Edits to a minibinder against a Flavobacteriales shikimate kinase

The binder covers a surface of Flavobacteriales shikimate kinase formed by a short helix, the loop that follows it and a neighbouring strand, where exposed hydrophobic side chains lie among charged and polar ones. The 94-residue minibinder meets this surface with its second and fourth helices. All structures and binding effects here are computed estimates, and confirming them would take experiments.

Target sequence: MFYEFNSLKEEHKYNTIYLLGFMGAGKTSMGAAVAKRLGIRFIDTDDYIALMQGSSVKQLIENQGEGHFRKLEKNALLSIMKDNDRKIIATGGGMPCYEDNMERMMSSGYTIYLEWPLDVLHDRIKNSIERPLIQLNKDRLKSFLKEELNKRESIYKCADLTLEMPSVESLYNSILSIP

Starting binder sequence: SSEDDRNLTPRERLDARMRRFLEFKESLKELAKKPDVTYEEVKREVDEYVEREEEIAKGLPDEEEAREFVKRARGVLKDILEAAEKAEERRKRQ

Co-folded model of the target and the binder:
């Protein structure tokens, strides 16, 4: 299936595409791959915030609290919205759920929820974490993730598009198809 | 690998810096997971990353912005360096 690169760049209504989803959804990896294929910018908001602050997200939360980090996320969103260039944004998992961030994203770009079954997300997260505490609490980790996903899923589902079990190819094709 | 930013706009140079940082951070995390990794190995990779970024920016109009970016990048990578140091110390006590 051919997709006209020119038609996406010249006729696409939205300059900004926001990727939403839980941790392990592939927002960064798939977002970066698709942005490269399209020849447009890619921004991961966690990396953006960390680089602006000179500290990792973990350090920011440990030292200044989660509430402070959510304010940094809001400020990053406002800064990203000032640019009209073409870009894909990988958002933090809790970012759409803070204050009016989801409304801001939907008013300034096209939102895509990358949806996965909880078991898939759990398998991806447990493999990326090597701390013994995580390993010792496997059943508790899954129930914790279920609770966290349940709190967030209704907001994610407000996205302009939900992609179930996406691939780089299906995400790419979906972006080319935005009216 | 082409790490030459001279033909890019200032915005494109910032984007390239961020992309290279993301790629480097992921490679550094993988190195730091290896069971016999040393603090000096991880530190050497960070220092080499810094030198590459400074060389890429040398003589460009945004050289000072690149230096500030790299300073902040070092701050972000601090957790990885500390984890490698602690893992090495644990092995030496055994």
């Amino acid at each position: 299936m051919f997709y006209e690169f020119n038609s996406l760049k010249e006729e696409h209504k939205y300059n900004t595409i926001y990727l939403l989803g839980f941790m392990g959804a592939g927002k960064t990896s798939m977002g970066a791959a698709v942005a490269k294929r399209l020849g447009i910018r890619f921004i991961d908001t966690d990396d953006y915030i960390a680089l602006m602050q000179g500290s990792s997200v973990k350090q920011l939360i440990e030292n200044q609290g989660e509430g402070h980090f959510r304010k940094l996320e809001k400020n990053a969103l406002l800064s990203i919205m000032k640019d009209n260039d073409r870009k894909i944004i990988a958002t933090g998992g809790g970012m759409p759920c803070y204050e009016d961030n989801m409304e801001r994203m939907m008013s300034s770009g096209y939102t895509i929820y990358l949806e996965w079954p909880l078991d898939v997300l759990h398998d991806r997260i447990k493999n990326s974490i090597e701390r013994p505490l995580i390993q010792l609490n496997k059943d508790r980790l899954k129930s914790f993730l279920k609770e966290e996903l349940n709190k967030r899923e209704s907001i994610y589902k407000c996205a302009d598009l939900t992609l179930e079990m996406p691939s780089v190819e299906s995400l790419y094709n979906s972006i080319l198809s935005i009216p | 690998s082409s790490e030459d930013d001279r033909n890019l706009t200032p915005r494109e140079r910032l984007d390239a810096r961020m992309r290279r940082f993301l790629e480097f951070k992921e490679s550094l995390k993988e190195l730091a997971k290896k069971p016999d990794v040393t603090y000096e190995e991880v530190k050497r990779e960070v220092d080499e990353y810094v030198e590459r970024e400074e060389e890429i920016a040398k003589g460009l109009p945004d050289e000072e912005e690149a230096r500030e970016f790299v300073k902040r990048a070092r701050g972000v990578l601090k957790d990885i360096l500390e984890a490698a140091e602690k893992a090495e110390e644990r092995r030496k006590r055994q």

Every edit is to the binder. Each mutant is built on, and compared with, the best design so far, called the incumbent.

1. Binding to the target is assessed for Arg72→Ile, and the mutant is predicted to bind far less strongly than the incumbent. Arg72, in the fourth helix, hydrogen-bonds to the backbone of target Leu51 and rests against that residue and Gly54. Isoleucine cannot donate such a bond, which may be why no reliable complex emerges.

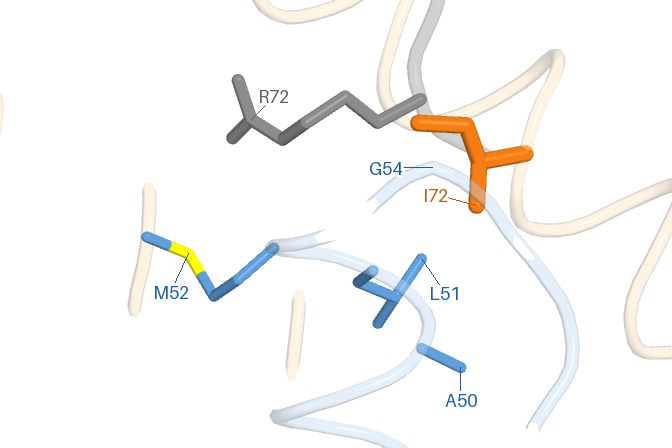
Arg72→Ile near target Ala50, Leu51, Met52 and Gly54, with the old side chain gray, the new one orange and the target's residues blue. Dashes in these pictures mark polar contacts in a single prediction; the text goes by what most predictions agree on, which may be fewer bonds.

2. Consider Lys25→Ala. Relative to the incumbent, the predicted affinity is sharply lowered. Lys25, in the second helix, forms a salt bridge with target Asp47. The mutant cannot be placed with confidence, and since alanine has neither charge nor reach, losing that bridge is the likely cause.

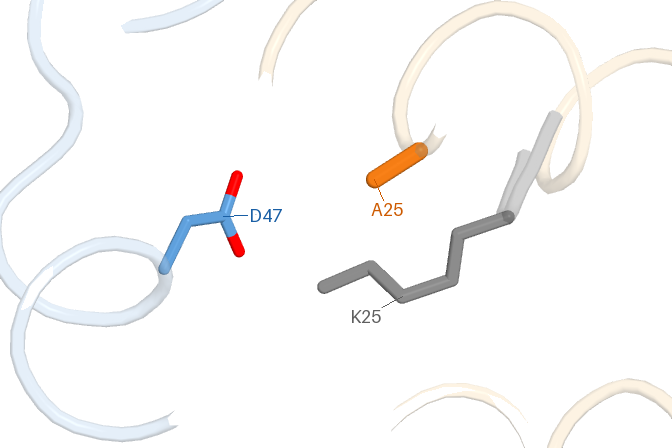
Lys25→Ala beside target Asp47.

3. The Lys25→Leu, Ala73→His mutant is compared with the incumbent, and its modelled binding is judged much worse. Leucine offers bulk but no charge to target Asp47, while histidine enlarges a fourth-helix residue that only grazes target Leu51. The binding mode is uncertain. Losing the bridge could suffice, as mutant 2 suggests, so the histidine's effect is unknown.

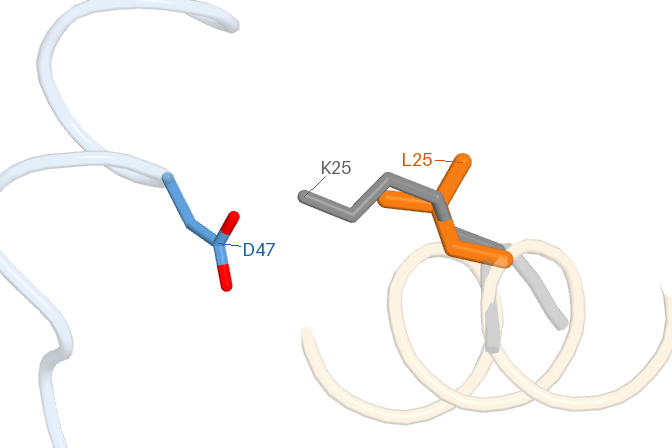
Lys25→Leu beside target Asp47, with the mutant overlaid on the earlier design's pose.

4. Asp15→Leu with Gly75→Ala: probable severe impairment. Asp15, in the second helix, pairs with target Arg41, and leucine removes its charge. Alanine adds a methyl group where the fourth helix skims target Gly54, Ser55 and Ser56. No dependable pose is found, and either edit could be responsible.

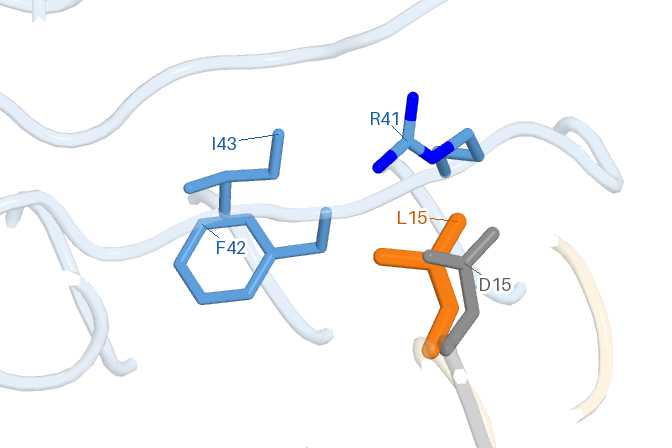
Asp15→Leu near target Arg41, Phe42 and Ile43, with the mutant superposed on the earlier design's pose.

5. The Phe69→Lys, Asp79→Glu mutant is expected to bind the target far worse. In the incumbent's fourth helix, Phe69 lies against target Leu51, and Asp79 hydrogen-bonds to target Ser56 and Gln59. Lysine brings charge to a hydrophobic contact, and the longer glutamate may misplace the carboxylate. The complex is too uncertain to tell these possibilities apart.

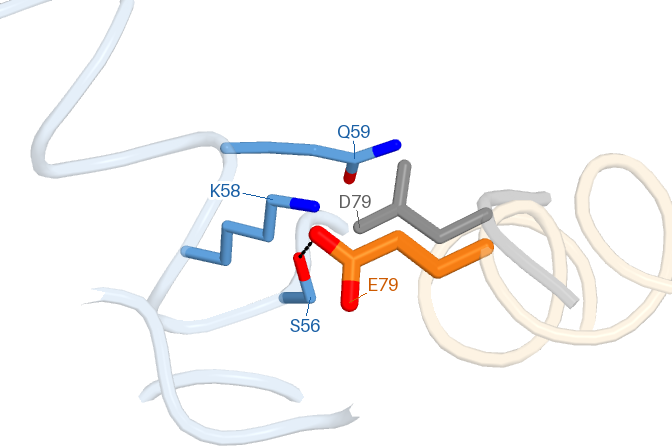
Asp79→Glu near target Ser56, Lys58 and Gln59.

6. The Asp15→Gln mutant will presumably show much weaker binding than the incumbent. Glutamine is polar but neutral, so it cannot keep the salt bridge to target Arg41, and the model settles on no clear arrangement. Polarity alone appears insufficient here.

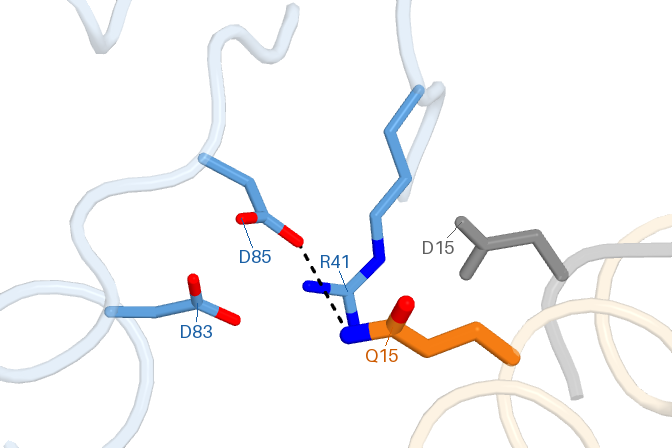
Asp15→Gln near target Arg41, Asp83 and Asp85.

7. Assessed for binding, the Leu22→Ile, Glu26→Met mutant is predicted to hold the target more strongly than the incumbent. Both sites are in the second helix. Leu22 only brushes target Thr28, Phe42 and Asp47, whereas isoleucine sits firmly against the last two. Glu26 has no lasting contact, and methionine reaches lightly to target Thr28, Ser29 and Ala32. The binder's Phe21 also gains contact with target Asp47. Closer nonpolar packing plausibly explains the gain, though neither edit is tested alone. Both are carried forward.

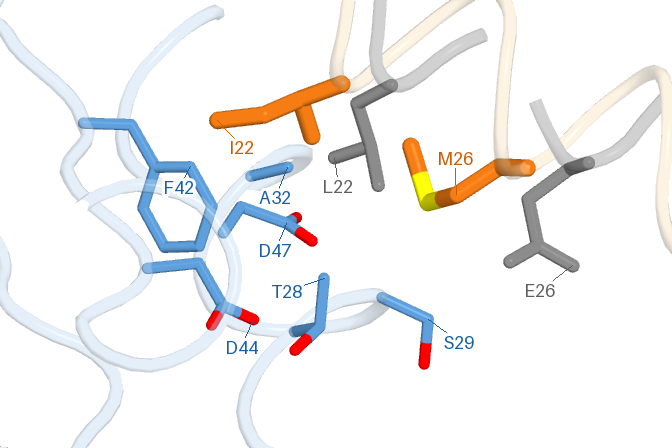
Leu22→Ile and Glu26→Met near target Thr28, Ser29, Ala32, Phe42, Asp44 and Asp47.

8. Consider Asp15→Ile. Computed affinity falls far below that of the new incumbent. Isoleucine still lies against target Arg41, but the salt bridge is gone. Binder residues Met18, Ile22 and Val76 lose contact with target Tyr48, Asp47 and Gly54, respectively, and a new bridge from binder Glu23 to target Lys36 does not compensate. The charge pair at position 15 may help seat the whole interface.

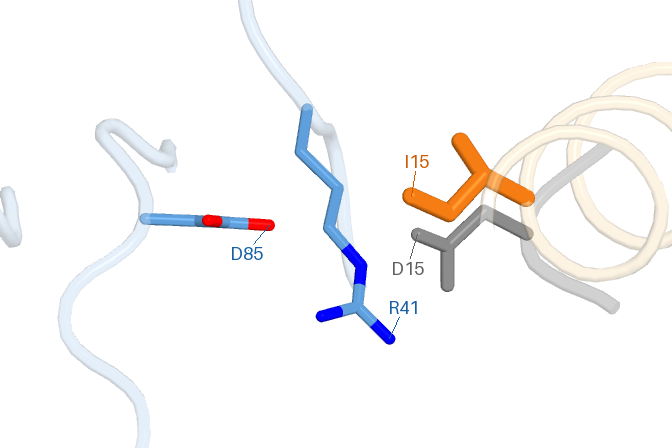
Asp15→Ile near target Arg41 and Asp85.

9. Against the incumbent, the predicted binding of the Val76→Phe, Arg90→Ile mutant is judged far worse. Val76, in the fourth helix, nestles among target Ala50, Leu51, Gly54 and Ser55, while Arg90, further along, has no steady partner. No trustworthy pose results. An aromatic ring may be too large for the valine's site, although an effect of Ile90 cannot be excluded.

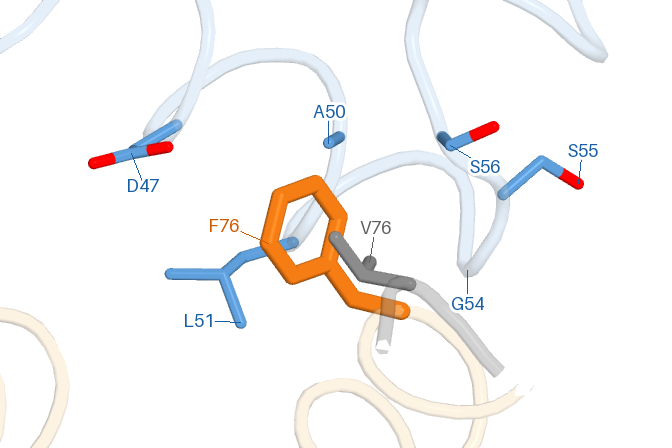
Val76→Phe near target Asp47, Ala50, Leu51, Gly54, Ser55 and Ser56.

10. Asp15→Ala with Asp79→Ile: probable major impairment. Alanine touches target Arg41 without pairing with its charge. Ile79 leans on target Lys58 in place of the aspartate's hydrogen bonds to Ser56 and Gln59. Two polar anchors thus become nonpolar contacts, and their separate costs are unresolved.

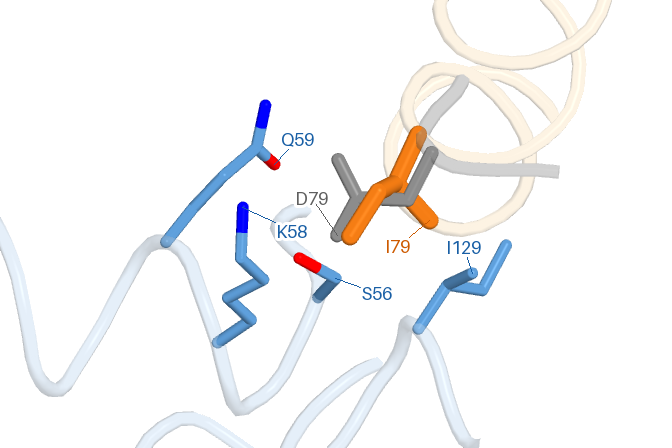
Asp79→Ile near target Ser56, Lys58, Gln59 and Ile129.

11. The Phe21→Tyr, Arg72→Leu mutant is modelled to bind the target worse. Tyrosine keeps the phenylalanine's contacts with target Asp47 and Leu51. Leucine stays against target Leu51 and Gly54 but gives up the backbone hydrogen bond and a contact with Met52. Binder Val76 gains target Ser56, while binder Met18 and Ile22 part from target Tyr48 and Asp47. The missing hydrogen bond is a likely contributor, but the edits are not separated.

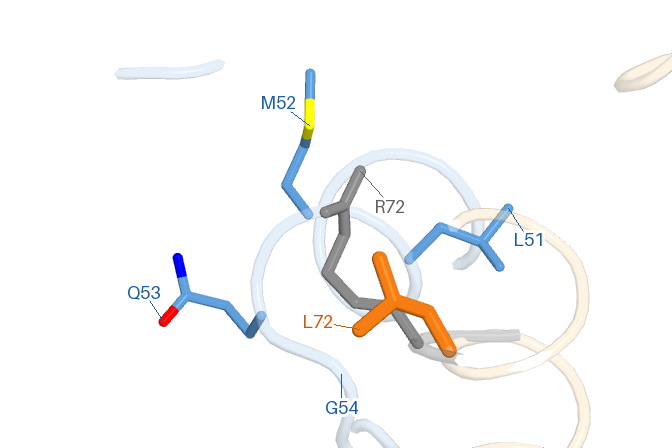
Arg72→Leu near target Leu51, Met52, Gln53 and Gly54.

12. The Met18→Ala, Val76→Leu mutant will presumably bind far more weakly than the incumbent. Met18, in the second helix, covers target Tyr48 and Leu51, which alanine is probably too short to do. Leucine may also crowd the valine's site beside target Ala50 and Gly54. With no convincing pose, both explanations remain conjecture.

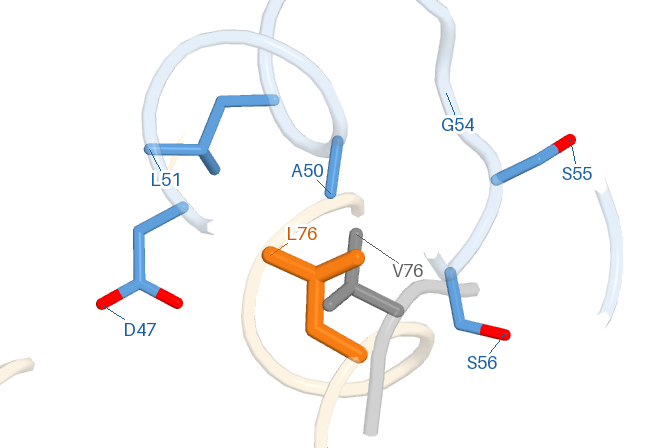
Val76→Leu near target Asp47, Ala50, Leu51, Gly54, Ser55 and Ser56.

13. Arg72→Ile is assessed on the present incumbent, and binding is predicted to be much weaker. This time a complex can be modelled. Isoleucine touches target Leu51 and Gly54 but lacks the hydrogen bond and the Met52 contact, and nearby binder Val76 loses its hold on Leu51 and Gly54. Arginine seems to secure this stretch of helix in a way that hydrophobic contact alone cannot.

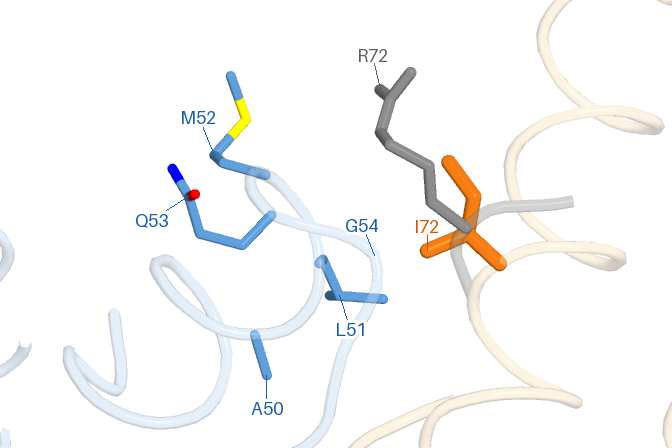
Arg72→Ile near target Ala50, Leu51, Met52, Gln53 and Gly54.

14. Consider Ala32→Val with Ala84→Val. Relative to the incumbent, the expected affinity is raised. Neither alanine, in the second and fourth helices respectively, has a steady target contact. Val32 now meets the loop residue Ile129 of the target, and Val84 grazes it. Binder Met26 and Asp79 gain packing against target Ser29 and Ser56. However, binder Arg72 loses its packing on target Leu51, and binder Lys29 approaches the like-charged target Arg131. Added hydrophobic cover on Ile129 may outweigh these costs. The two edits are retained together.

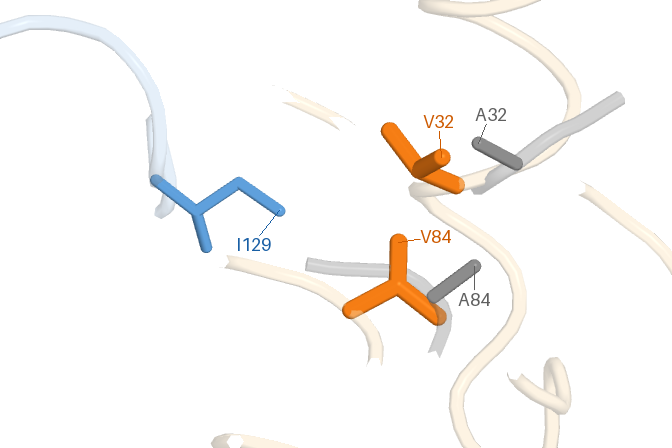
Ala32→Val and Ala84→Val beside target Ile129.

15. The Asp15→Lys, Ala73→Val mutant is set against the new incumbent, and its computed binding is judged much worse. Lysine puts a positive charge where aspartate paired with target Arg41, and valine adds bulk near target Leu51. The pose is indeterminate. Charge reversal fits the earlier results at position 15, leaving the valine's role open.

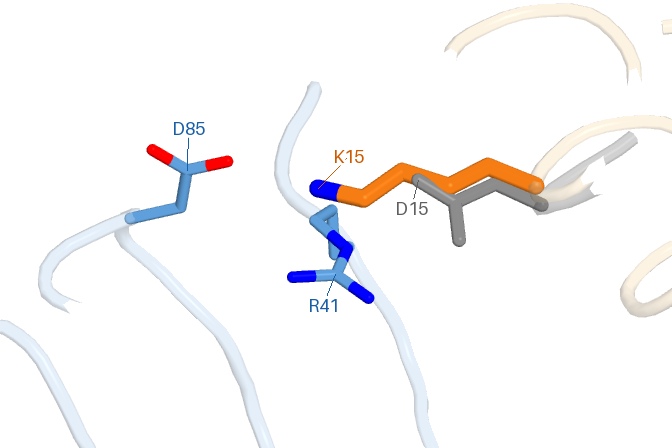
Asp15→Lys near target Arg41 and Asp85, with the mutant laid over the earlier design's pose.

16. Arg72→Leu with Ala83→Asn: probable large impairment. Leucine keeps contact with target Gly54 but forfeits the bond to the Leu51 backbone. The binder's Ala83, in the fourth helix, rests on target Ile129, whereas the polar asparagine only brushes target Lys58. Binder Met18 and Val76 also lose target Leu51 and Ser55, respectively. Both edits remove an interaction, so both may contribute.

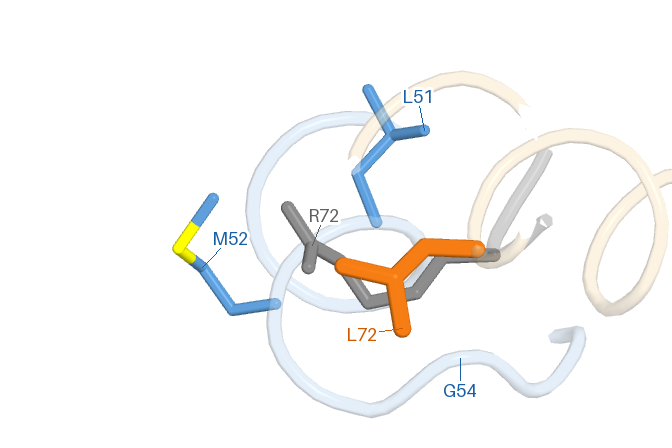
Arg72→Leu near target Leu51, Met52 and Gly54.

17. The Gly75→Asn mutant is predicted to bind the target better. Like glycine, asparagine makes only glancing contact with target Gly54 and Gln59, and binder Val76 loses its contact with Gly54. The contacts do not account for the gain, although replacing glycine may steady the fourth helix. The edit is kept.

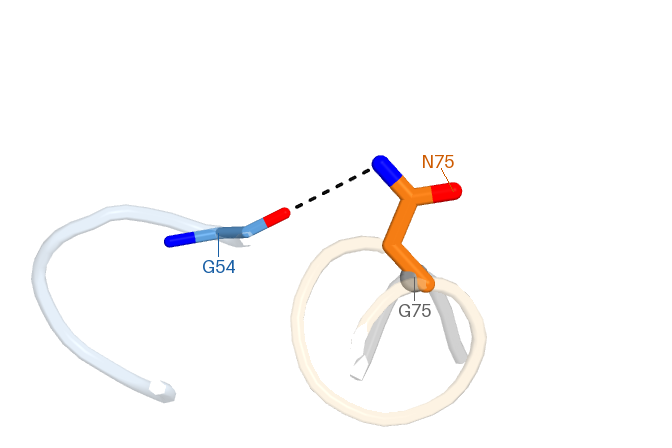
Gly75→Asn beside target Gly54.

The best design overall is mutant 17, which carries Leu22→Ile, Glu26→Met, Ala32→Val, Gly75→Asn and Ala84→Val. It is predicted to bind far better than the starting binder, with a confidently modelled interface.

Final binder sequence: SSEDDRNLTPRERLDARMRRFIEFKMSLKELVKKPDVTYEEVKREVDEYVEREEEIAKGLPDEEEAREFVKRARNVLKDILEAVEKAEERRKRQ

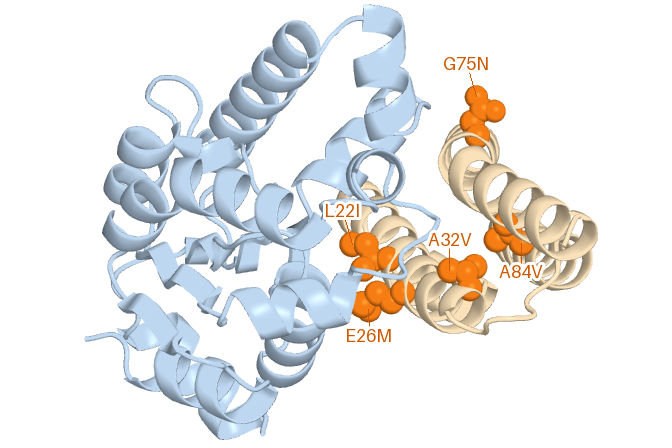
The whole final complex, with the target pale blue, the binder pale orange and the side chains that differ from the start as orange spheres.

For this target, the predictions favor three polar anchors on the binder, each supported by single edits: an acid at 15 facing target Arg41, a base at 25 facing target Asp47, and arginine at 72 bonding to the target's Leu51 backbone. Binder Asp79, bonded to target Ser56 and Gln59, also appears worth keeping, though it is changed only in pairs. Binder Arg11 bridges to target Asp83 and Asp85 but is untested.

Around these anchors, the predictions favor hydrophobic binder side chains: Met18 on target Tyr48, Phe21 and Phe69 on target Leu51, and a compact Val76 against target Ala50 through Ser56. They also favor the Ile22 and Met26 pair, toward target Phe42, Asp47, Thr28 and Ser29, and small nonpolar residues near target Ile129. There, Ala83 holds the contact in the final model, while Val32 and Val84 help as a pair without keeping a firm contact. Asparagine is preferred to glycine at binder position 75. The clearest things to avoid are neutralizing or reversing an anchor's charge and trading its hydrogen bond for hydrophobic contact. Paired edits also caution against enlarging binder residue 76, shortening 18, or making 69 or 83 polar.